# Shaping a nanobody against a RelE/ParE family toxin

An isoleucine whose backbone is open to hydrogen bonding marks the binding site on this target, a type II toxin-antitoxin system RelE/ParE family toxin from Actinomycetota. It lies on a strand flanked by largely nonpolar helical surface.

Target sequence: MTADEPYQIVVARSAARAIAEELPEFVATAVVETITGPLLSDPRRLGAALRNELEGLWSLRRDAYRVVYRIDDARREVVVLRVGHRREVYRPA

Starting nanobody: QVQLVESGGGLVQPGRSLRLSCAASGYDFSIIIMAWYRQAPGKQRELVASINFLGGANYADSVKGRFTISRDNGKNTVYLQMNSLKPEDTAVYYCNVNGSPYWGQGTQVTVSS

Backbone model:
Amino acid sequence: MTADEPYQIVVARSAARAIAEELPEFVATAVVETITGPLLSDPRRLGAALRNELEGLWSLRRDAYRVVYRIDDARREVVVLRVGHRREVYRPA
Amino acid sequence: QVQLVESGGGLVQPGRSLRLSCAASGYDFSIIIMAWYRQAPGKQRELVASINFLGGANYADSVKGRFTISRDNGKNTVYLQMNSLKPEDTAVYYCNVNGSPYWGQGTQVTVSS
Repeated sequence: MTADEPYQIVVARSAARAIAEELPEFVATAVVETITGPLLSDPRRLGAALRNELEGLWSLRRDAYRVVYRIDDARREVVVLRVGHRREVYRPA
Repeated sequence: QVQLVESGGGLVQPGRSLRLSCAASGYDFSIIIMAWYRQAPGKQRELVASINFLGGANYADSVKGRFTISRDNGKNTVYLQMNSLKPEDTAVYYCNVNGSPYWGQGTQVTVSS
């Protein structure tokens, strides 16, 4: 009855810009395909829950890059907040 | 609020072409993927084609080679060029952005002799 509907994707403008301008082309293509497909079917399976000051957020990996996202079950949204290199994407803004 | 306005439908003979457009507005987030769906009477809405903001496109098998999806990122507008139309393409066509649950009124395409 409830919440088995696919999620919609919400992408922060800075994250979209990172995908378009800061990732290698093959990584950007893979990231977009993932966040518009498999991630929306099962966002908890594809990524890992983050801890400590990032608790409540999730990340999935592609090569040296990470997609940091939040899952909003009430709105059926996956909200992509940051995309970037694993050494930088977790830093406080 | 997301708003989607589809246009370009009509009644045409088999073998002819139509071009659909959809303008999306009311977004405060990035549009990563835009898509066309269609729904015939008594059937479920089905994906026809999608295009992401990097230019990658996907098509349902039933329309490959006949339909072409394209987008104008500057206007948040998606198009569907439908060539070699068949009676089986008769449906209401809807556009969608980012898998949103919000749908427009759609545009009717009727292919009949």

All structures and binding effects here are computed estimates that await experimental confirmation. Numbering is sequential along each chain and follows no antibody scheme.

Initially, binder Ser30 (CDR1) and Asn98 (CDR3) form backbone hydrogen bonds with target Val11 and Ile9, respectively. In the binder's CDR2, Asn52, Phe53 and Leu54 gather around target Val32 on the helical surface. Each mutant is made from, and compared with, the best design so far, called the incumbent.

## 1. Positions 28 and 29

Asp28→Glu lengthens a residue grazing target Arg13, and Phe29→Tyr adds a hydroxyl to a ring resting on target Val10. This mutant's predicted binding is stronger, and it becomes the incumbent. Tyr29 keeps the packing, while Glu28 has no stable partner. Binder Tyr27 gains a hydrogen bond to target Gln8, but binder Ser30 loses its backbone bond, so the contacts leave the gain unexplained.

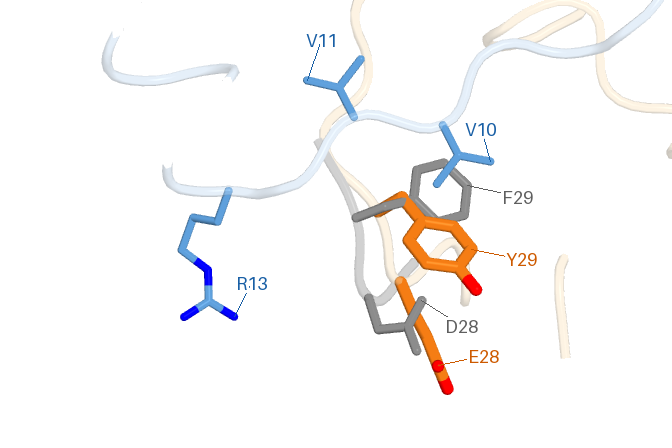
Phe29→Tyr and Asp28→Glu near target Val10, Val11 and Arg13, with old side chains gray, new ones orange and target residues blue. These views use one predicted model apiece and draw its polar contacts as dashes; the description keeps to bonds found in a majority of the models.

## 2. Positions 32 and 100

Ile32→Leu alters a side chain lying against target Val11 and Thr36, and Ser100→Asn one brushing target Gln8. This binder is predicted to grip far worse and is set aside. No reliable binding geometry emerges, leaving the cause unresolved.

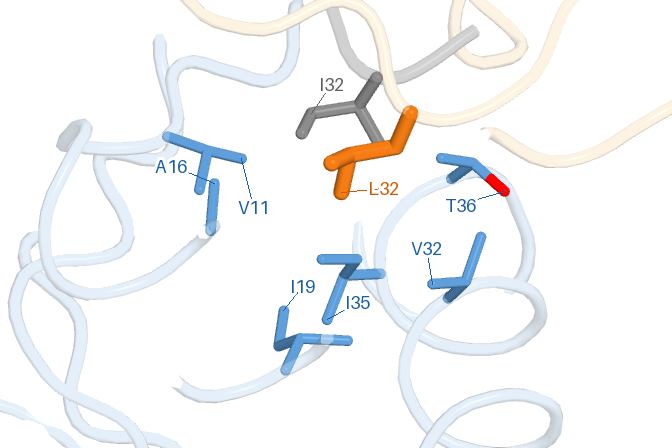
Binder Ile32→Leu among target Val11, Ile35 and Thr36.

## 3. Positions 29, 30, 32 and 53

Tyr29→Ser, Ser30→Thr and Ile32→Phe alter residues facing target Val10, Val11 and Thr36, while Phe53→Val removes a ring spanning target Ala16, Ile19, Ala20 and Val32. The mutant is expected to rank below the incumbent, which stays. Binder Phe32 reaches much of that helical patch, but Val53 retains only target Val32, and Ser29 leaves target Val10. One new ring apparently cannot make up for two lost.

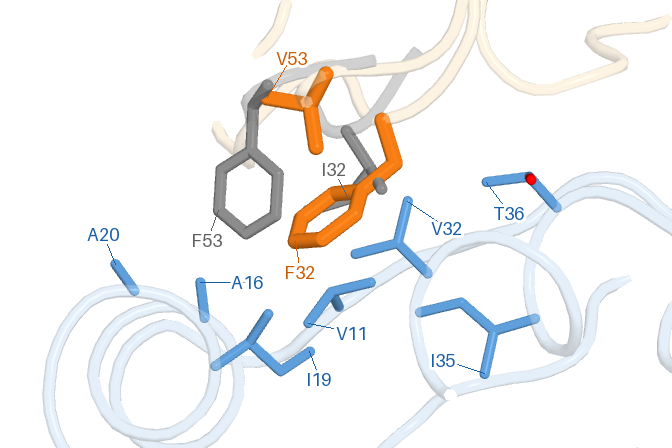
Ile32→Phe and Phe53→Val beside target Val11, Ala16, Ile19 and Val32.

## 4. Positions 33 and 100

Ile33→Asn puts an amide where a hydrocarbon met target Thr36, and Ser100→Gln extends a residue skimming target Gln8. Modelled binding moves sharply downward, and neither is kept. Binder Gln100 settles against Gln8 and Ser30 regains its backbone bond, but Asn33 disengages, and Tyr27 and Asn98 lose their hydrogen bonds to the target. Ile33 may therefore help seat the binder along the strand.

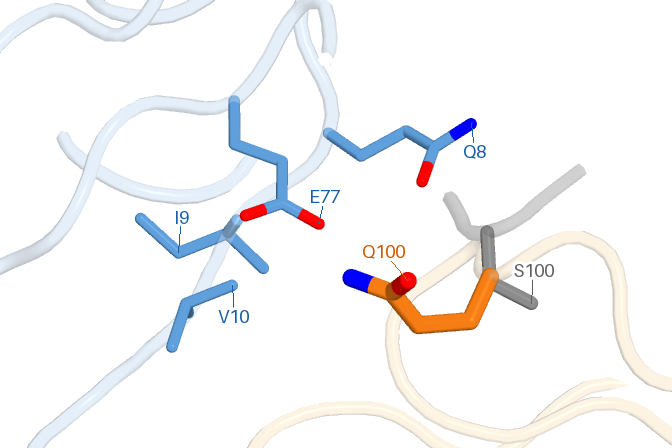
Ser100→Gln near target Gln8, Ile9 and Val10.

## 5. Positions 27 and 98

Tyr27→Gly removes a side chain bonded to target Gln8, and Asn98→Leu replaces the partner of target Ile9. On this prediction, binding would be much weaker, so the incumbent stands. The complex cannot be placed with confidence. Leucine's side chain cannot hydrogen-bond to the target backbone, though glycine could also loosen CDR1.

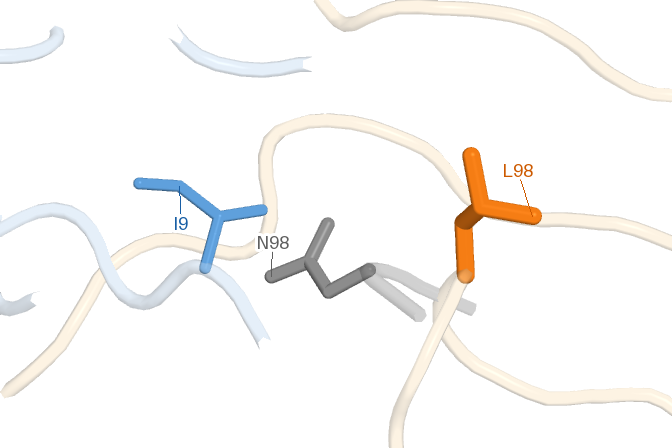
Asn98→Leu beside target Ile9.

## 6. Positions 98 and 99

Asn98→Lys again changes the partner of target Ile9, while Gly99→Ala adds a methyl where the loop grazes target Tyr7 and Gln8. Should the binder carry both, its predicted affinity falls steeply, and the pair is dropped. No dependable complex results. Lysine may be too long to reproduce asparagine's bond, although alanine's effect is not separated.

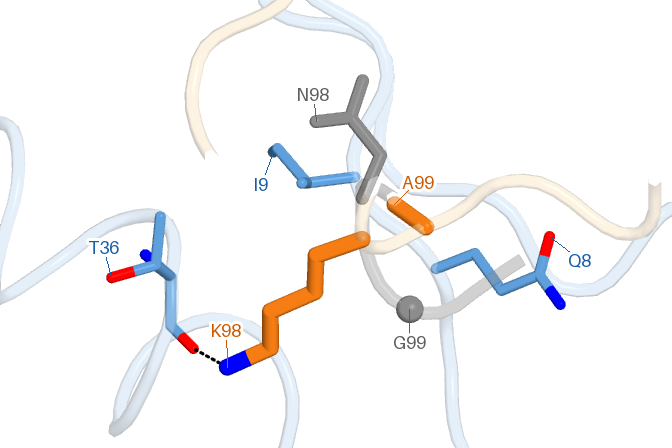
Asn98→Lys and Gly99→Ala near target Gln8, Ile9 and Thr36.

## 7. Positions 27, 30, 52 and 98

Tyr27→Phe, Ser30→Glu, Asn52→Leu and Asn98→Asp affect contacts with target Gln8, Val11 (faintly), Val32 and Ile9, respectively. This mutant's computed binding is far weaker than that of the incumbent, which remains. Its placement is uncertain. Aspartate lacks asparagine's side-chain hydrogen-bond donor, one plausible cause among four substitutions.

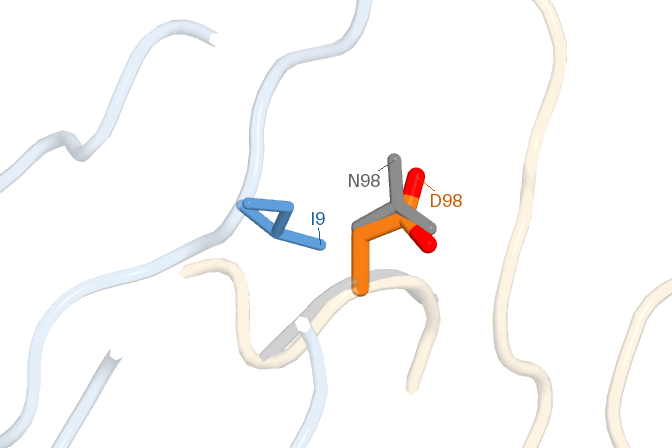
Asn98→Asp beside target Ile9, with the mutant laid onto the incumbent's pose.

## 8. Positions 33 and 52

Ile33→Leu and Asn52→Thr change residues resting on target Thr36 and Val32, respectively. The modelled binder grips worse and is not retained. Both contacts persist, although binder Tyr27 loses its bond to target Gln8. Leucine's different branching may fit less snugly, but the contacts do not settle this.

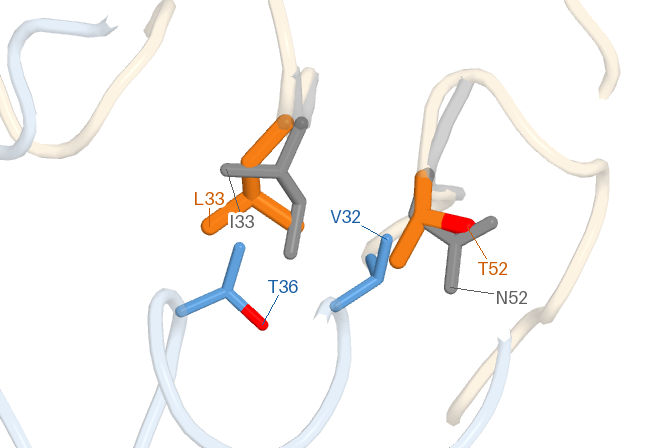
Asn52→Thr and Ile33→Leu against target Val32 and Thr36.

## 9. Position 99

Gly99→Tyr places a large ring where CDR3 only skims target Tyr7 and Gln8. The mutant is predicted to rank above the incumbent and replaces it. Tyr99 lies against target Thr36 and Leu40, probably burying helical surface that glycine cannot reach. Binder Tyr27 loses its bond to target Gln8, which suggests that this bond is dispensable.

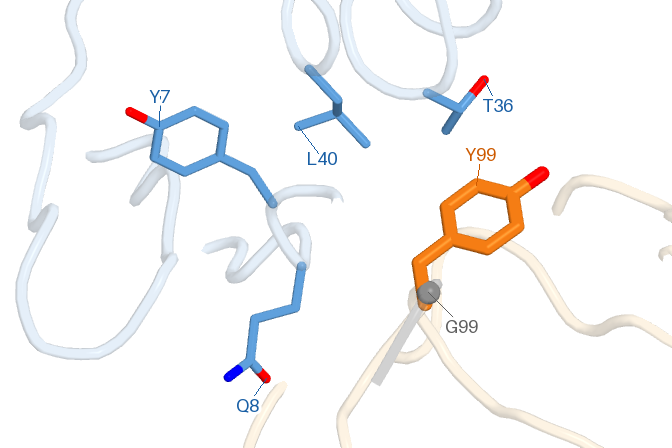
Gly99→Tyr among target Tyr7, Gln8, Thr36 and Leu40.

## 10. Positions 33 and 100

Ile33→Pro changes the residue packed against target Thr36, and Ser100→Thr one lightly touching target Gln8. Computed binding moves far downward, leaving the incumbent in place. No trustworthy arrangement appears. Proline lacks a backbone NH and could distort the end of CDR1, though this pair does not isolate it.

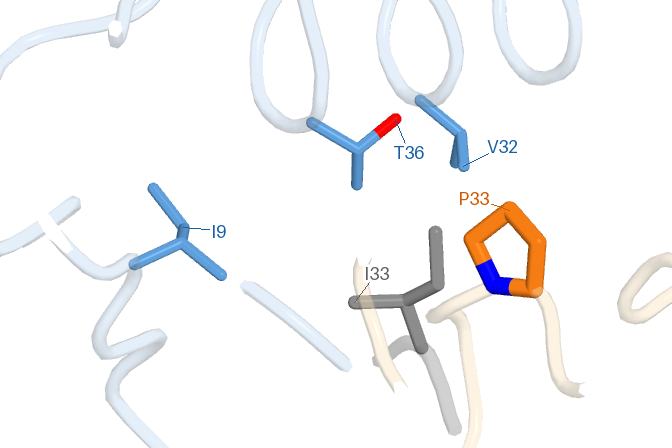
Ile33→Pro near target Ile9, Val32 and Thr36.

## 11. Positions 28, 29, 53 and 98

Glu28→Trp, Tyr29→Trp, Phe53→Trp and Asn98→Tyr enlarge residues that engage target Arg13 (through the binder backbone), Val10, the Ile19 patch and Ile9, respectively. On this prediction, they would weaken binding greatly, and none is kept. Without a convincing complex, crowding of the interface is only a guess.

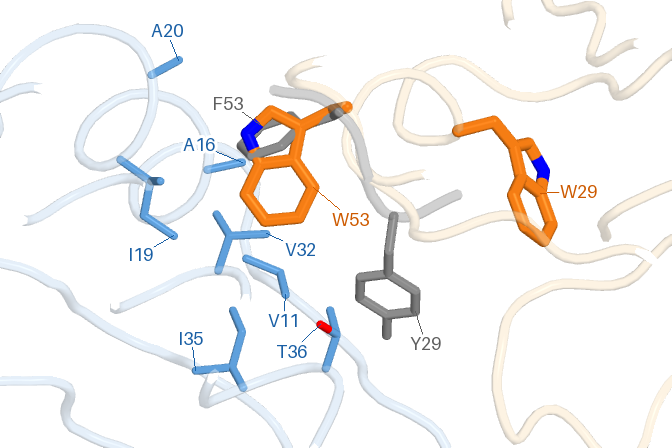
Phe53→Trp and Tyr29→Trp near target Val11, Ile19 and Val32, with the mutant laid onto the incumbent's pose.

## 12. Position 33

Ile33→Thr keeps β-branching opposite target Thr36 in a smaller, more polar side chain. With it, affinity is expected to fall sharply, and the incumbent holds. Thr33 scarcely reaches Thr36, and binder Tyr99 leaves target Leu40, although binder Pro101 gains contact with target Gln8. Branching alone seems insufficient without isoleucine's nonpolar bulk.

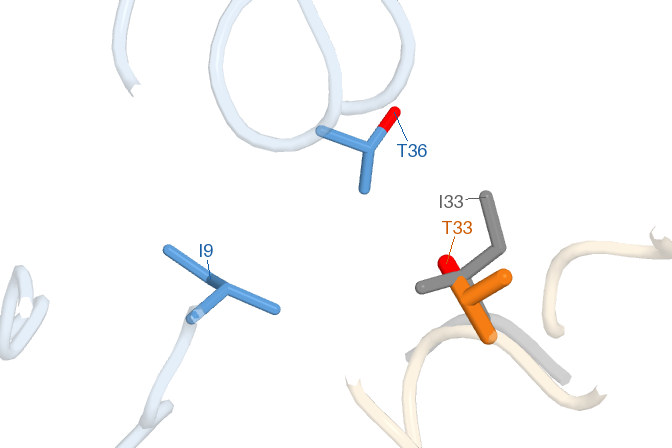
Ile33→Thr beside target Ile9 and Thr36.

## 13. Positions 30, 32, 52 and 100

Ser30→Ala and Ser100→Asn alter residues loosely touching target Val11 and Gln8, respectively. Ile32→Val trims a contact with target Val11, Ile35 and Thr36, and Asn52→Thr changes one with target Val32. This mutant's predicted binding is stronger, and all four substitutions carry forward.

Binder Ala30 pairs its backbone with target Val11, against which both it and binder Val32 pack. Asn100 hydrogen-bonds to target Gln8, and Thr52 keeps its partner. Binder Tyr99 bonds to the backbone of target Thr36 and joins Pro101 against Gln8, while binder Phe53 releases target Ala20. Closer engagement of the strand plausibly explains the gain, though no single substitution can be credited. Since Asn100 and Thr52 are tolerated here, the leucines become the likelier liabilities in mutants 2 and 8.

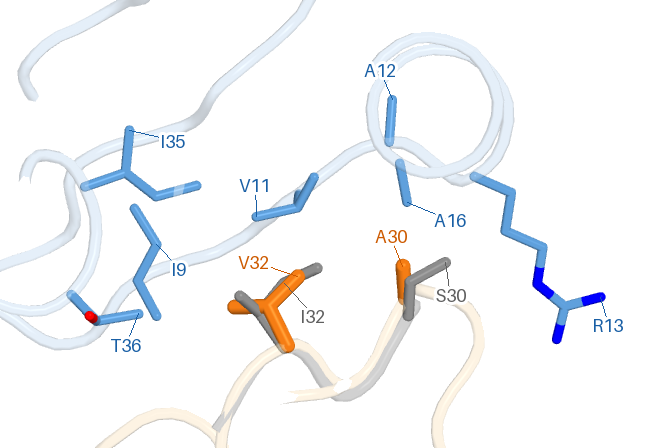
Binder Ile32→Val and Ser30→Ala near target Val11, Ala16, Ile35 and Thr36.

## 14. Position 29

Tyr29→Thr removes the ring covering target Val10 and Val11. The binder is predicted to grip much worse, so tyrosine stays. Thr29 merely brushes both valines, binder Asn98 and Tyr99 each lose a hydrogen bond to the target backbone, and binder Phe53 shifts from target Ala16 to Ala20. The ring may thus steady the whole interface.

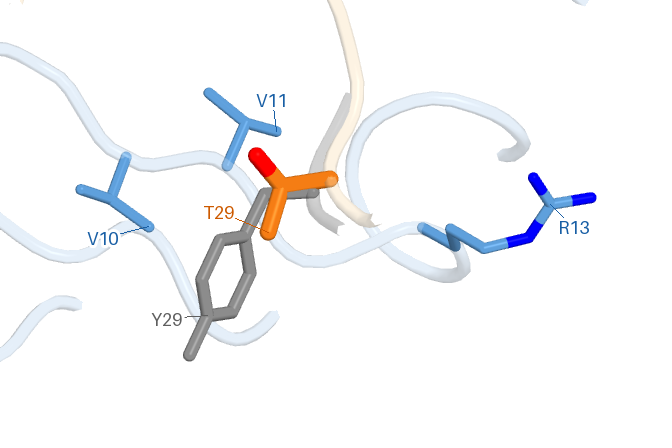
Tyr29→Thr beside target Val10, Val11 and Arg13.

## 15. Position 33

Ile33→Pro, now alone, replaces the side chain resting on target Thr36. The mutant is expected to rank far below the incumbent and is discarded. It yields no credible binding mode. Proline alone suffices for the loss, perhaps through both reduced packing and backbone strain.

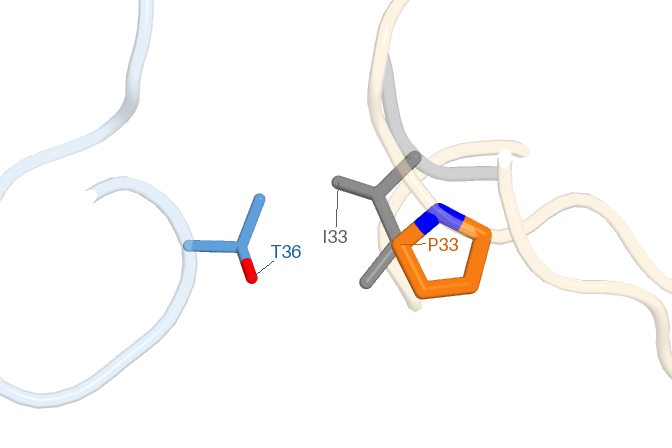
Ile33→Pro beside target Thr36.

## 16. Positions 52, 53, 98 and 99

Thr52→Asn and Phe53→Ile alter the packing around target Val32, Asn98→Asp the bonding to target Ile9, and Tyr99→His the ring meeting target Gln8, Thr36 and Leu40. Modelled binding drops steeply, and the incumbent is unchanged. The geometry is unresolved and the causes are entangled, but every mutant lacking Asn98 has fared similarly.

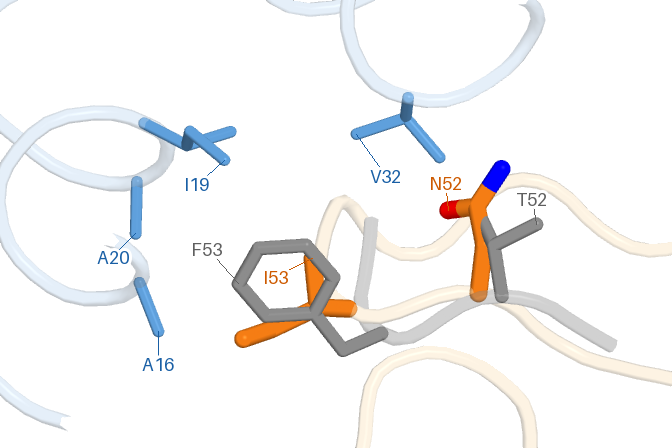
Phe53→Ile and Thr52→Asn near target Ala16, Ile19, Ala20 and Val32.

## 17. Position 29

Tyr29→Val exchanges the ring on target Val10 and Val11 for a small hydrophobic group. On this prediction, binding would be far weaker, and the substitution is rejected. Val29 keeps only the Val10 contact. Taken with threonine's result, this suggests that the position needs a ring's breadth as well as nonpolar character.

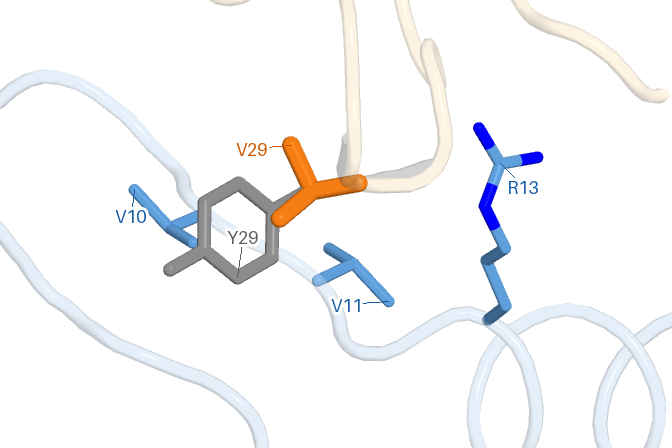
Tyr29→Val beside target Val10, Val11 and Arg13.

## What the target asks of a binder

Mutant 13 is the best design overall, with predicted binding far better than at the start. It carries Asp28→Glu, Phe29→Tyr, Ser30→Ala, Ile32→Val, Asn52→Thr, Gly99→Tyr and Ser100→Asn.

Final sequence: QVQLVESGGGLVQPGRSLRLSCAASGYEYAIVIMAWYRQAPGKQRELVASITFLGGANYADSVKGRFTISRDNGKNTVYLQMNSLKPEDTAVYYCNVNYNPYWGQGTQVTVSS

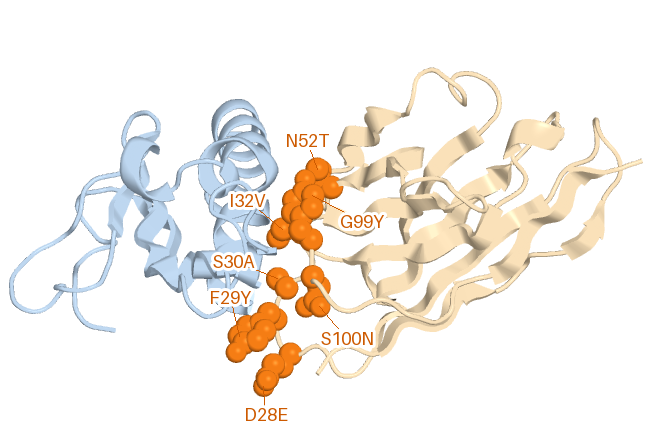
The final complex, with the target pale blue, the binder pale orange and side chains that differ from the start as orange spheres.

The predictions favor a binder that holds the target strand at two points, with Asn98 bonded to target Ile9 and the backbone of residue 30 to target Val11. Single substitutions give the firmest support to three binder side chains: an aromatic ring at 29 over target Val10 and Val11, isoleucine at 33 against target Thr36, and tyrosine at 99 reaching target Leu40. Combined substitutions point less directly to amides at 98 and 100, compact residues at 30, 32 and 52, and phenylalanine at 53, which covers the nonpolar helical patch alongside binder Leu54.

The predictions disfavor shrinking binder residue 29, placing proline or a polar group at 33, replacing Asn98, and enlarging several contact residues at once.